Student: What surface does this minibinder cover on its target, a GH36 C-terminal domain-containing protein from an unclassified Arthrobacter?

Target: MDGQDSNVLAHGVVSWDRSRAIFAAAALDSHYPDPAGRLKLRGLDPDATYRVEPVFPGTTPSGLLPPAWWGQPTAAGQAIEGSALRGAVQNDVTFPGRSFHGSVLAKVGVASPRIHPDQVVLYRVTKTG

Starting binder: SRLIRRILRELARALKEDFPDIDIDEEDVPEPEDIARVVSENHYGYFYVGGDYEYIFSPAPRR

Tutor: Mostly a sheet and its edge. The binder's first helix lies across target H11, V13, I22, V120 and L122, while its first strand pairs with target A10, G12 and V14. Every effect comes from scoring a predicted interface, so structures and outcomes are computed, not measured.

Student: Taking that as the parent sequence, what does R6S/F19W/G45W do to the binder?

Tutor: Computed binding goes down sharply. In the parent sequence, R6 hydrogen-bonds to target D118's backbone, F19 rests on target R20, A21 and I22, and G45 pairs with target V14. The variant has no reliable pose, so crowding by the tryptophans is only a guess.

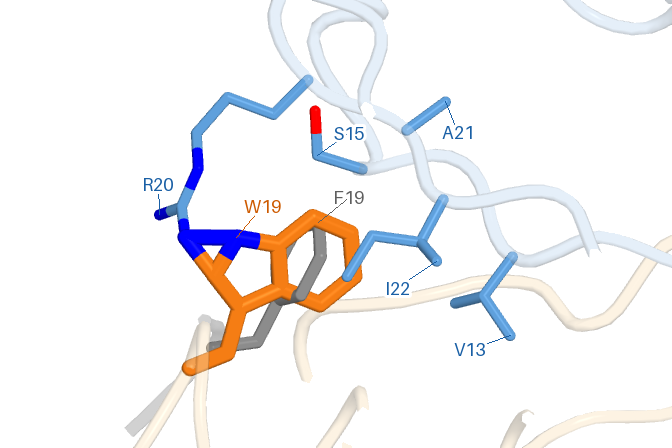
F19W near target R20, A21 and I22, with the old side chain gray, the new orange and target residues blue. These views use one predicted model apiece and draw its polar contacts as dashes; the text goes by what most predictions agree on, which may be fewer bonds.

Student: And R6T/L8K/Y46H?

Tutor: It ranks far lower and cannot be placed with confidence. L8 and Y46 both lie against target H11, with Y46 hydrogen-bonding to it, so the edits may disturb that shared contact.

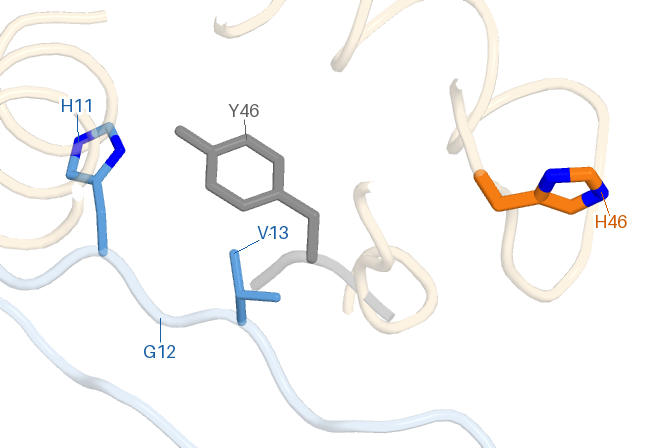
Y46H, overlaid on the earlier pose, near target H11, G12 and V13.

Student: What about E10Y/Y48L/G51Y?

Tutor: That is computed to be strongly unfavorable. Originally E10 touches target P57 and V120, Y48 touches target H11, and loop residue G51 grazes target S6 and V8. With no dependable new pose, the cause stays open.

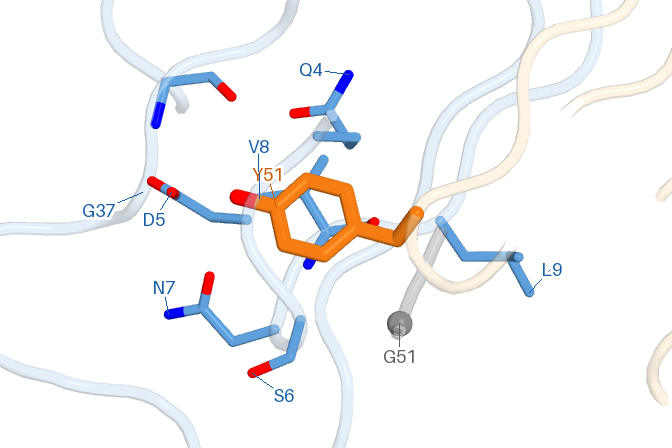
G51Y, overlaid on the earlier pose, near target S6 and V8.

Student: How does D18S/Y44W/F47Y fare?

Tutor: It ranks higher and becomes the parent sequence. W44, on the first strand, still covers target V13 through S15, adds target R20 and A21, and gains a backbone hydrogen bond to target W16. S18 trades a salt bridge with target R124 for a hydrogen bond, and Y47 stays paired with target G12. The broader indole ring plausibly helps, though no edit is isolated.

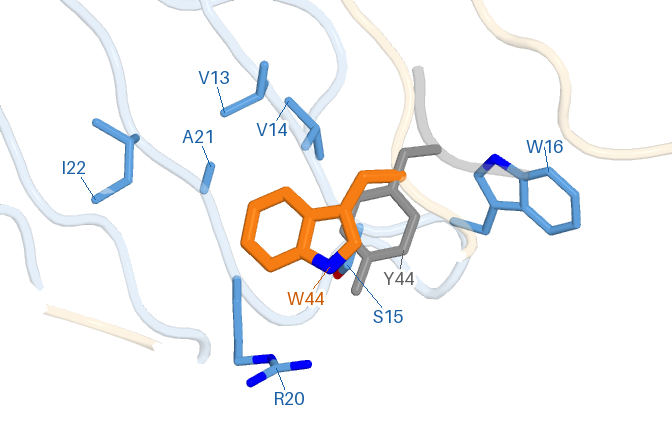
Y44W near target V13, W16, R20 and A21.

Student: From there, I7V/E10D/Y46W?

Tutor: It is far inferior by the score. In the first helix, V7 keeps target V120 but loses target L9 and H11, while D10 still touches target L122. W46 lacks the tyrosine's hydrogen bond to target H11, suggesting that ring bulk cannot replace that polar contact.

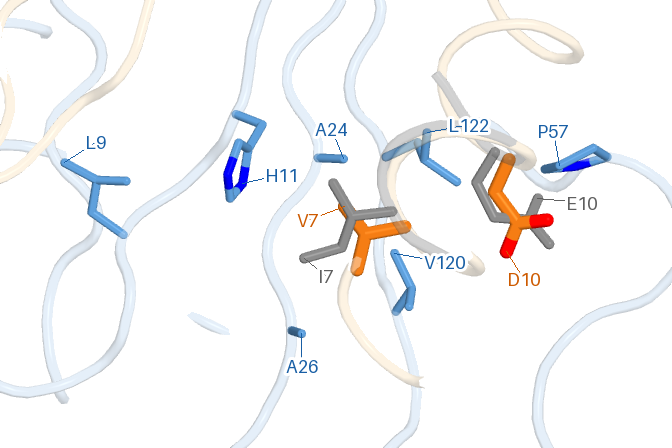
I7V/E10D near target L9, H11, V120 and L122.

Student: What happens with R13K/V39I/G45I?

Tutor: Computed binding goes down steeply, and no trustworthy pose emerges. R13 normally meets target P57, and V39, in the second helix, meets target V13. A branched side chain at 45 might hinder pairing with target V14.

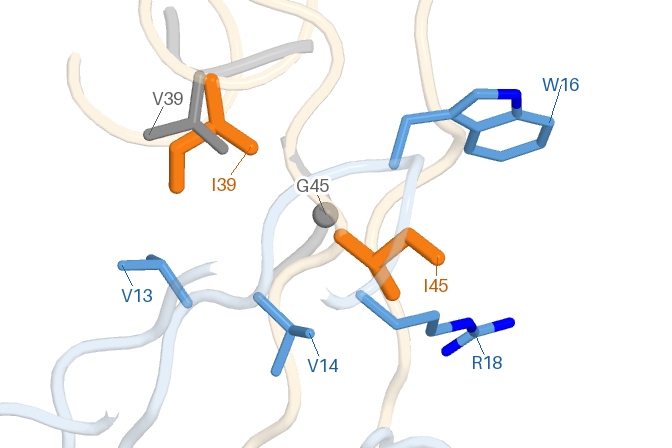
G45I/V39I near target V13, V14 and W16.

Student: And I4T/I7T/E10L?

Tutor: This variant is superior by the score and is the new parent sequence. Where glutamate touches only target L122, L10 reaches target P57, V120 and L122, a nonpolar patch that should suit leucine better than a charge. T7 keeps target H11 and V120 but releases L9, and T4 stays marginal. The three edits share the credit.

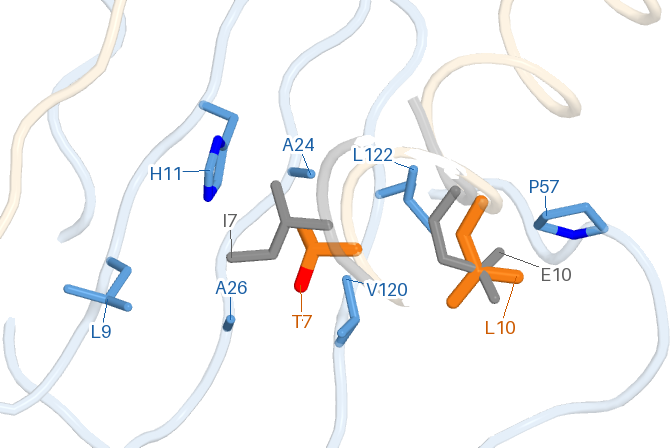
I7T/E10L near target H11, P57, V120 and L122.

Student: What does T7Y/L11H/Y47S do?

Tutor: It is computed to be very unfavorable, leaving the placement uncertain. T7 sits against target H11, L11 on target V13, I22 and L122, and Y47 against target F23 and R42. Polar replacements at 11 and 47 probably give up nonpolar packing.

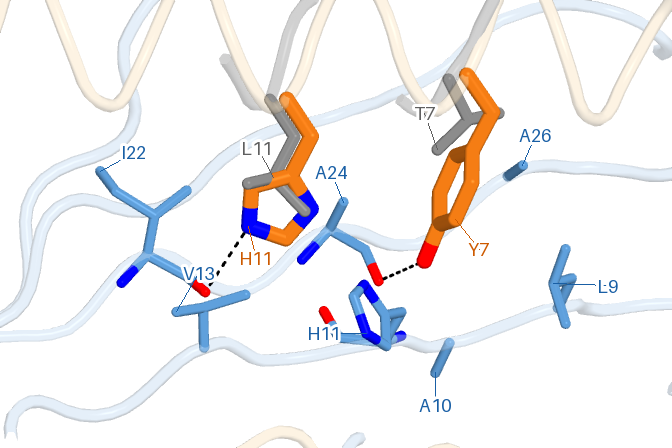
L11H/T7Y near target H11, V13 and I22.

Student: How about L10W/W44Y/G45W?

Tutor: It ranks much lower. W10 holds only target V120, losing P57 and L122. Y44 hydrogen-bonds to target R20 but gives up target A21 and W16. W45 keeps its pairing with target V14, so tryptophan there does not necessarily break the sheet.

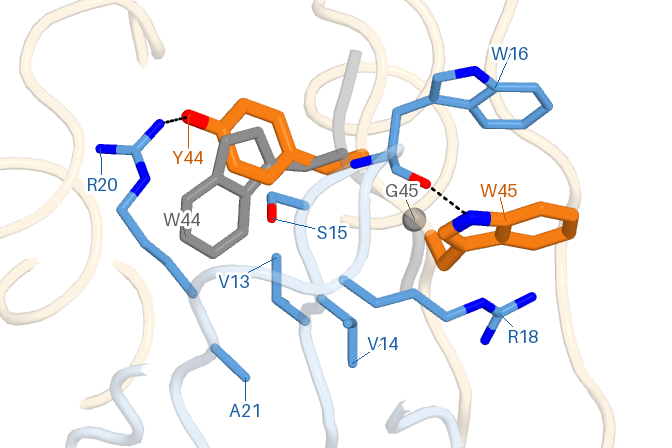
W44Y/G45W near target V14, W16, R20 and A21.

Student: And R6N/E54R/R62K?

Tutor: Computed binding goes down a long way, and the binder docks differently. N6 loses the bond to target D118, and K62 makes no lasting contact. On the second strand, E54's salt bridge with target R42 disappears; R54 instead pairs with target V14, close to positively charged target R18. The charge reversal may help dislodge the binder.

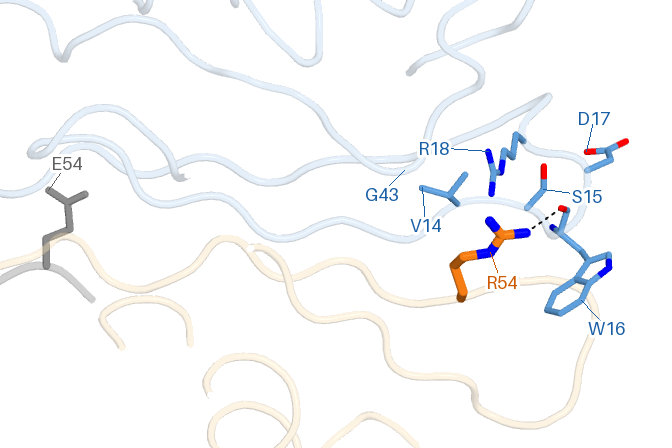
E54R near target V14, W16 and R18, with the old binder overlaid on the new pose.

Student: What comes of R13V/H43I/P61I?

Tutor: A variant far inferior by the score. V13 on the binder still touches target P57, but loop residues I43 and I61 both let go of target W16, and W44's backbone bond to it vanishes too. That end of the interface seems to loosen.

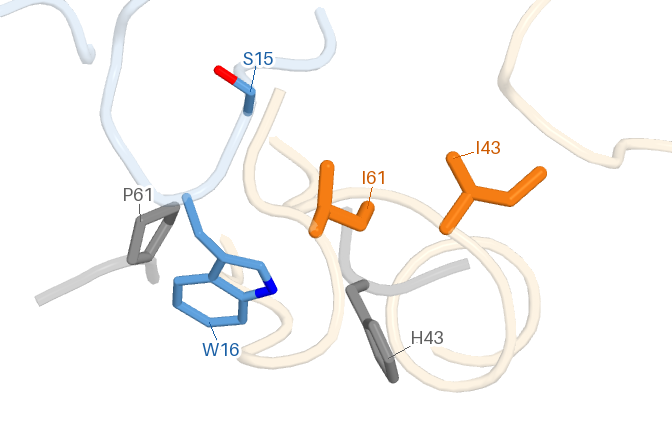
P61I/H43I near target S15 and W16, with the old binder overlaid on the new pose.

Student: And H43Q/W44Q/Y53F?

Tutor: It ranks far lower, with a shifted pose. Neither glutamine keeps the rings' hold around target W16, and G45 slips from pairing with target V14 to W16, suggesting the rings help set the strand's alignment. Position 53 has no stable contact either way.

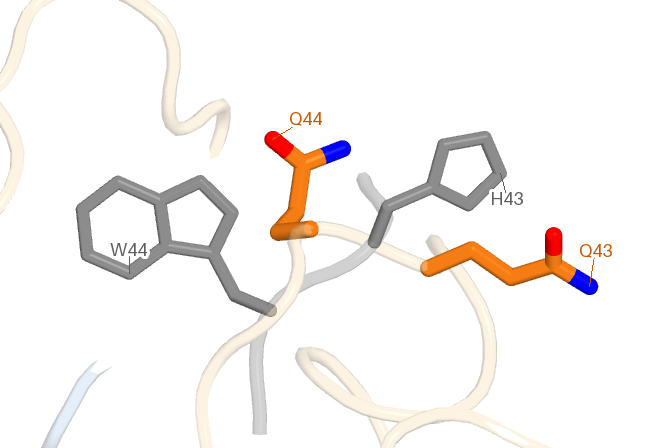
W44Q/H43Q, with the old binder overlaid on the new pose and no target residue near enough to draw.

Student: What about L11V/F19V/Y47H?

Tutor: That is computed to be heavily unfavorable. V11 loses target I22 and L122, though it gains A24. V19 only brushes target R20, where phenylalanine also covers I22, R124 and T126. H47 stays paired with target G12 but leaves F23. These smaller side chains apparently cover too little.

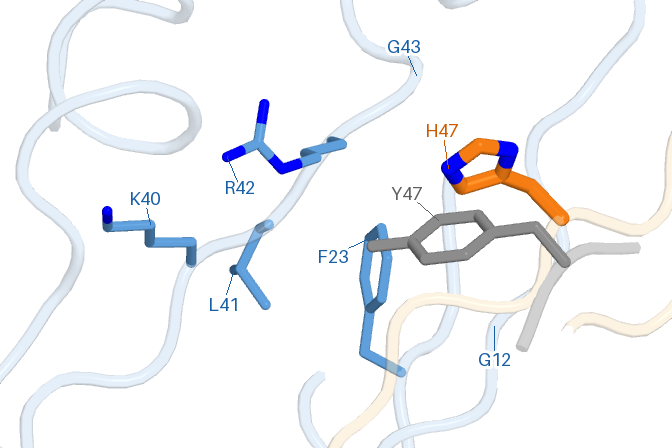
Y47H near target G12, F23 and R42.

Student: How does L3D/I22L/E54K compare?

Tutor: Computed binding goes down greatly. D3 abandons leucine's contacts with target A26 and D118, perhaps repelled by that aspartate. K54 cannot form glutamate's salt bridge with target R42. Binder position 22 is peripheral before and after.

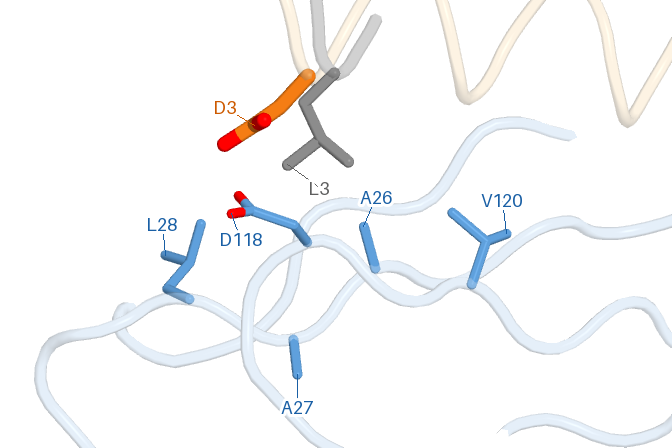
L3D near target A26 and D118.

Student: And L15K/E17I/E54Q?

Tutor: By the score it is greatly inferior, and the pose is unresolved. Lysine would put a charge where L15 meets nonpolar target V13 and I22, and glutamine removes the charge facing target R42; either could matter. E17 only skims target P57.

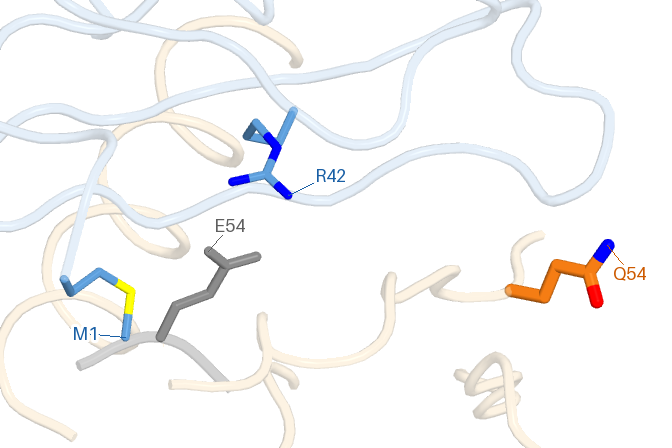
E54Q, overlaid on the earlier pose, near target M1 and R42.

Student: What does L15P/S40E/G45S give?

Tutor: It ranks much lower and adopts another pose. P15 still touches target V13 and I22, but proline may distort the helix. S45 loses the pairing with target V14, and E40 loses serine's faint contact with target W16.

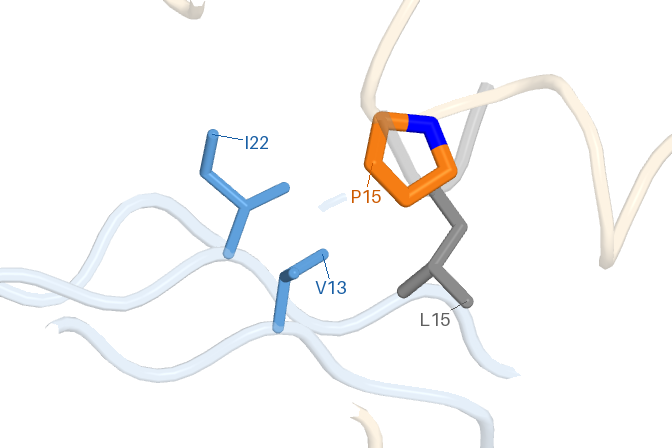
L15P near target V13 and I22, with the old binder overlaid on the new pose.

Student: And L15V/I35T/Y53K?

Tutor: The change is computed to be strongly unfavorable. The binder shifts, and V15, T35 and unedited V39 all lose target V13, which appears to need a nonpolar cover from both helices. K53, like the tyrosine, holds nothing on the target.

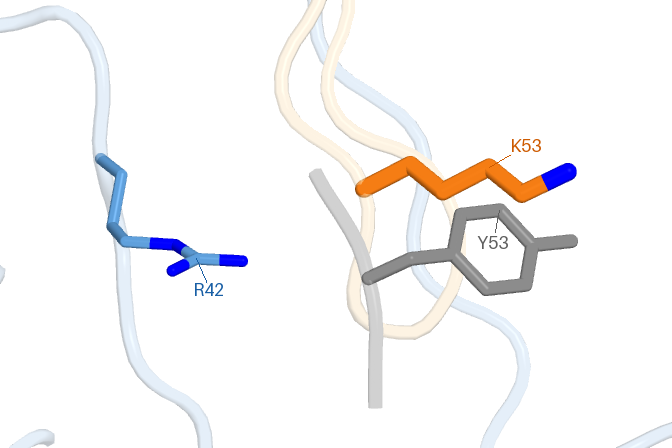
Y53K near target R42, with the old binder overlaid on the new pose.

Student: What about I35V/V39K/Y47L?

Tutor: Computed binding goes down substantially as the pose moves. V35 and K39 both leave target V13. L47 only grazes target R42, without tyrosine's hydrogen bond to its backbone or the pairing with target G12. Both regions may contribute.

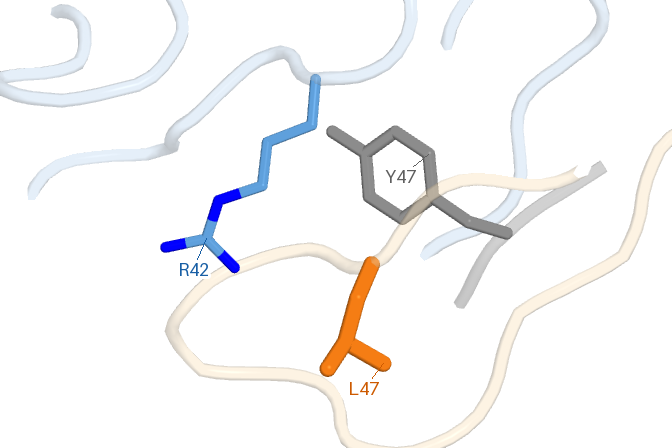
Y47L near target R42, with the old binder overlaid on the new pose.

Student: And L10F/L11F/A14V?

Tutor: It ranks far lower, with no convincing pose. All three positions face target L122 and its neighbors, so enlarging them together may overfill the space beneath the helix.

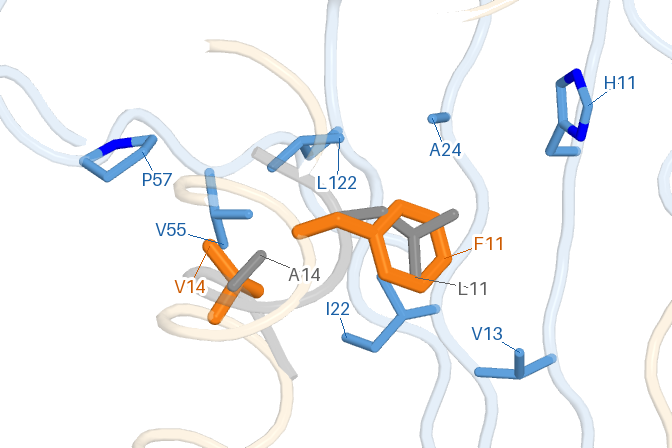
L11F/A14V near target V13, I22, P57 and L122.

Student: Which design ranks highest overall, and what does this target want?

Tutor: The one carrying I4T/I7T/E10L/D18S/Y44W/F47Y, which ranks far above the start and has a confidently predicted interface.

Final binder: SRLTRRTLRLLARALKESFPDIDIDEEDVPEPEDIARVVSENHWGYYYVGGDYEYIFSPAPRR

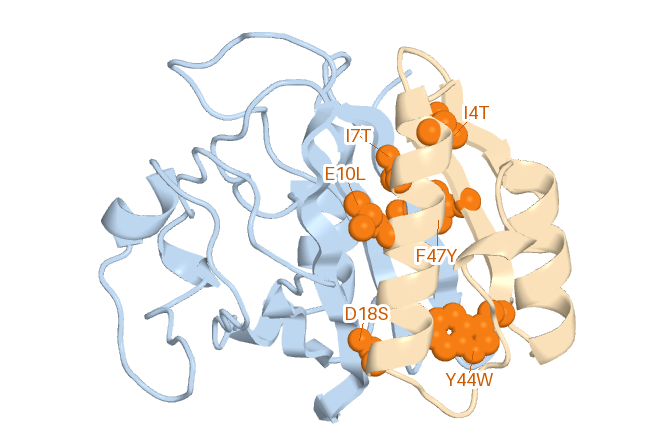
The final complex, with the target pale blue, the binder pale orange and side chains differing from the start as orange spheres.

Tutor: Since every variant combines edits, single positions remain inferences. The predictions favor leucines at binder positions 10, 11 and 15 on the target's nonpolar face, F19 beside them, and I35 and V39 over target V13. They favor a strand paired with target A10, G12 and V14, carrying large aromatics: W44 by target R20 and A21, Y46 bonded to target H11, and Y47 by target F23 and R42. At the margins, they favor H43 against target W16 and an acidic residue at 54 facing target R42. They argue against shrinking or charging the nonpolar contacts, crowding the helix with larger rings, replacing G45, or placing an acid near target D118.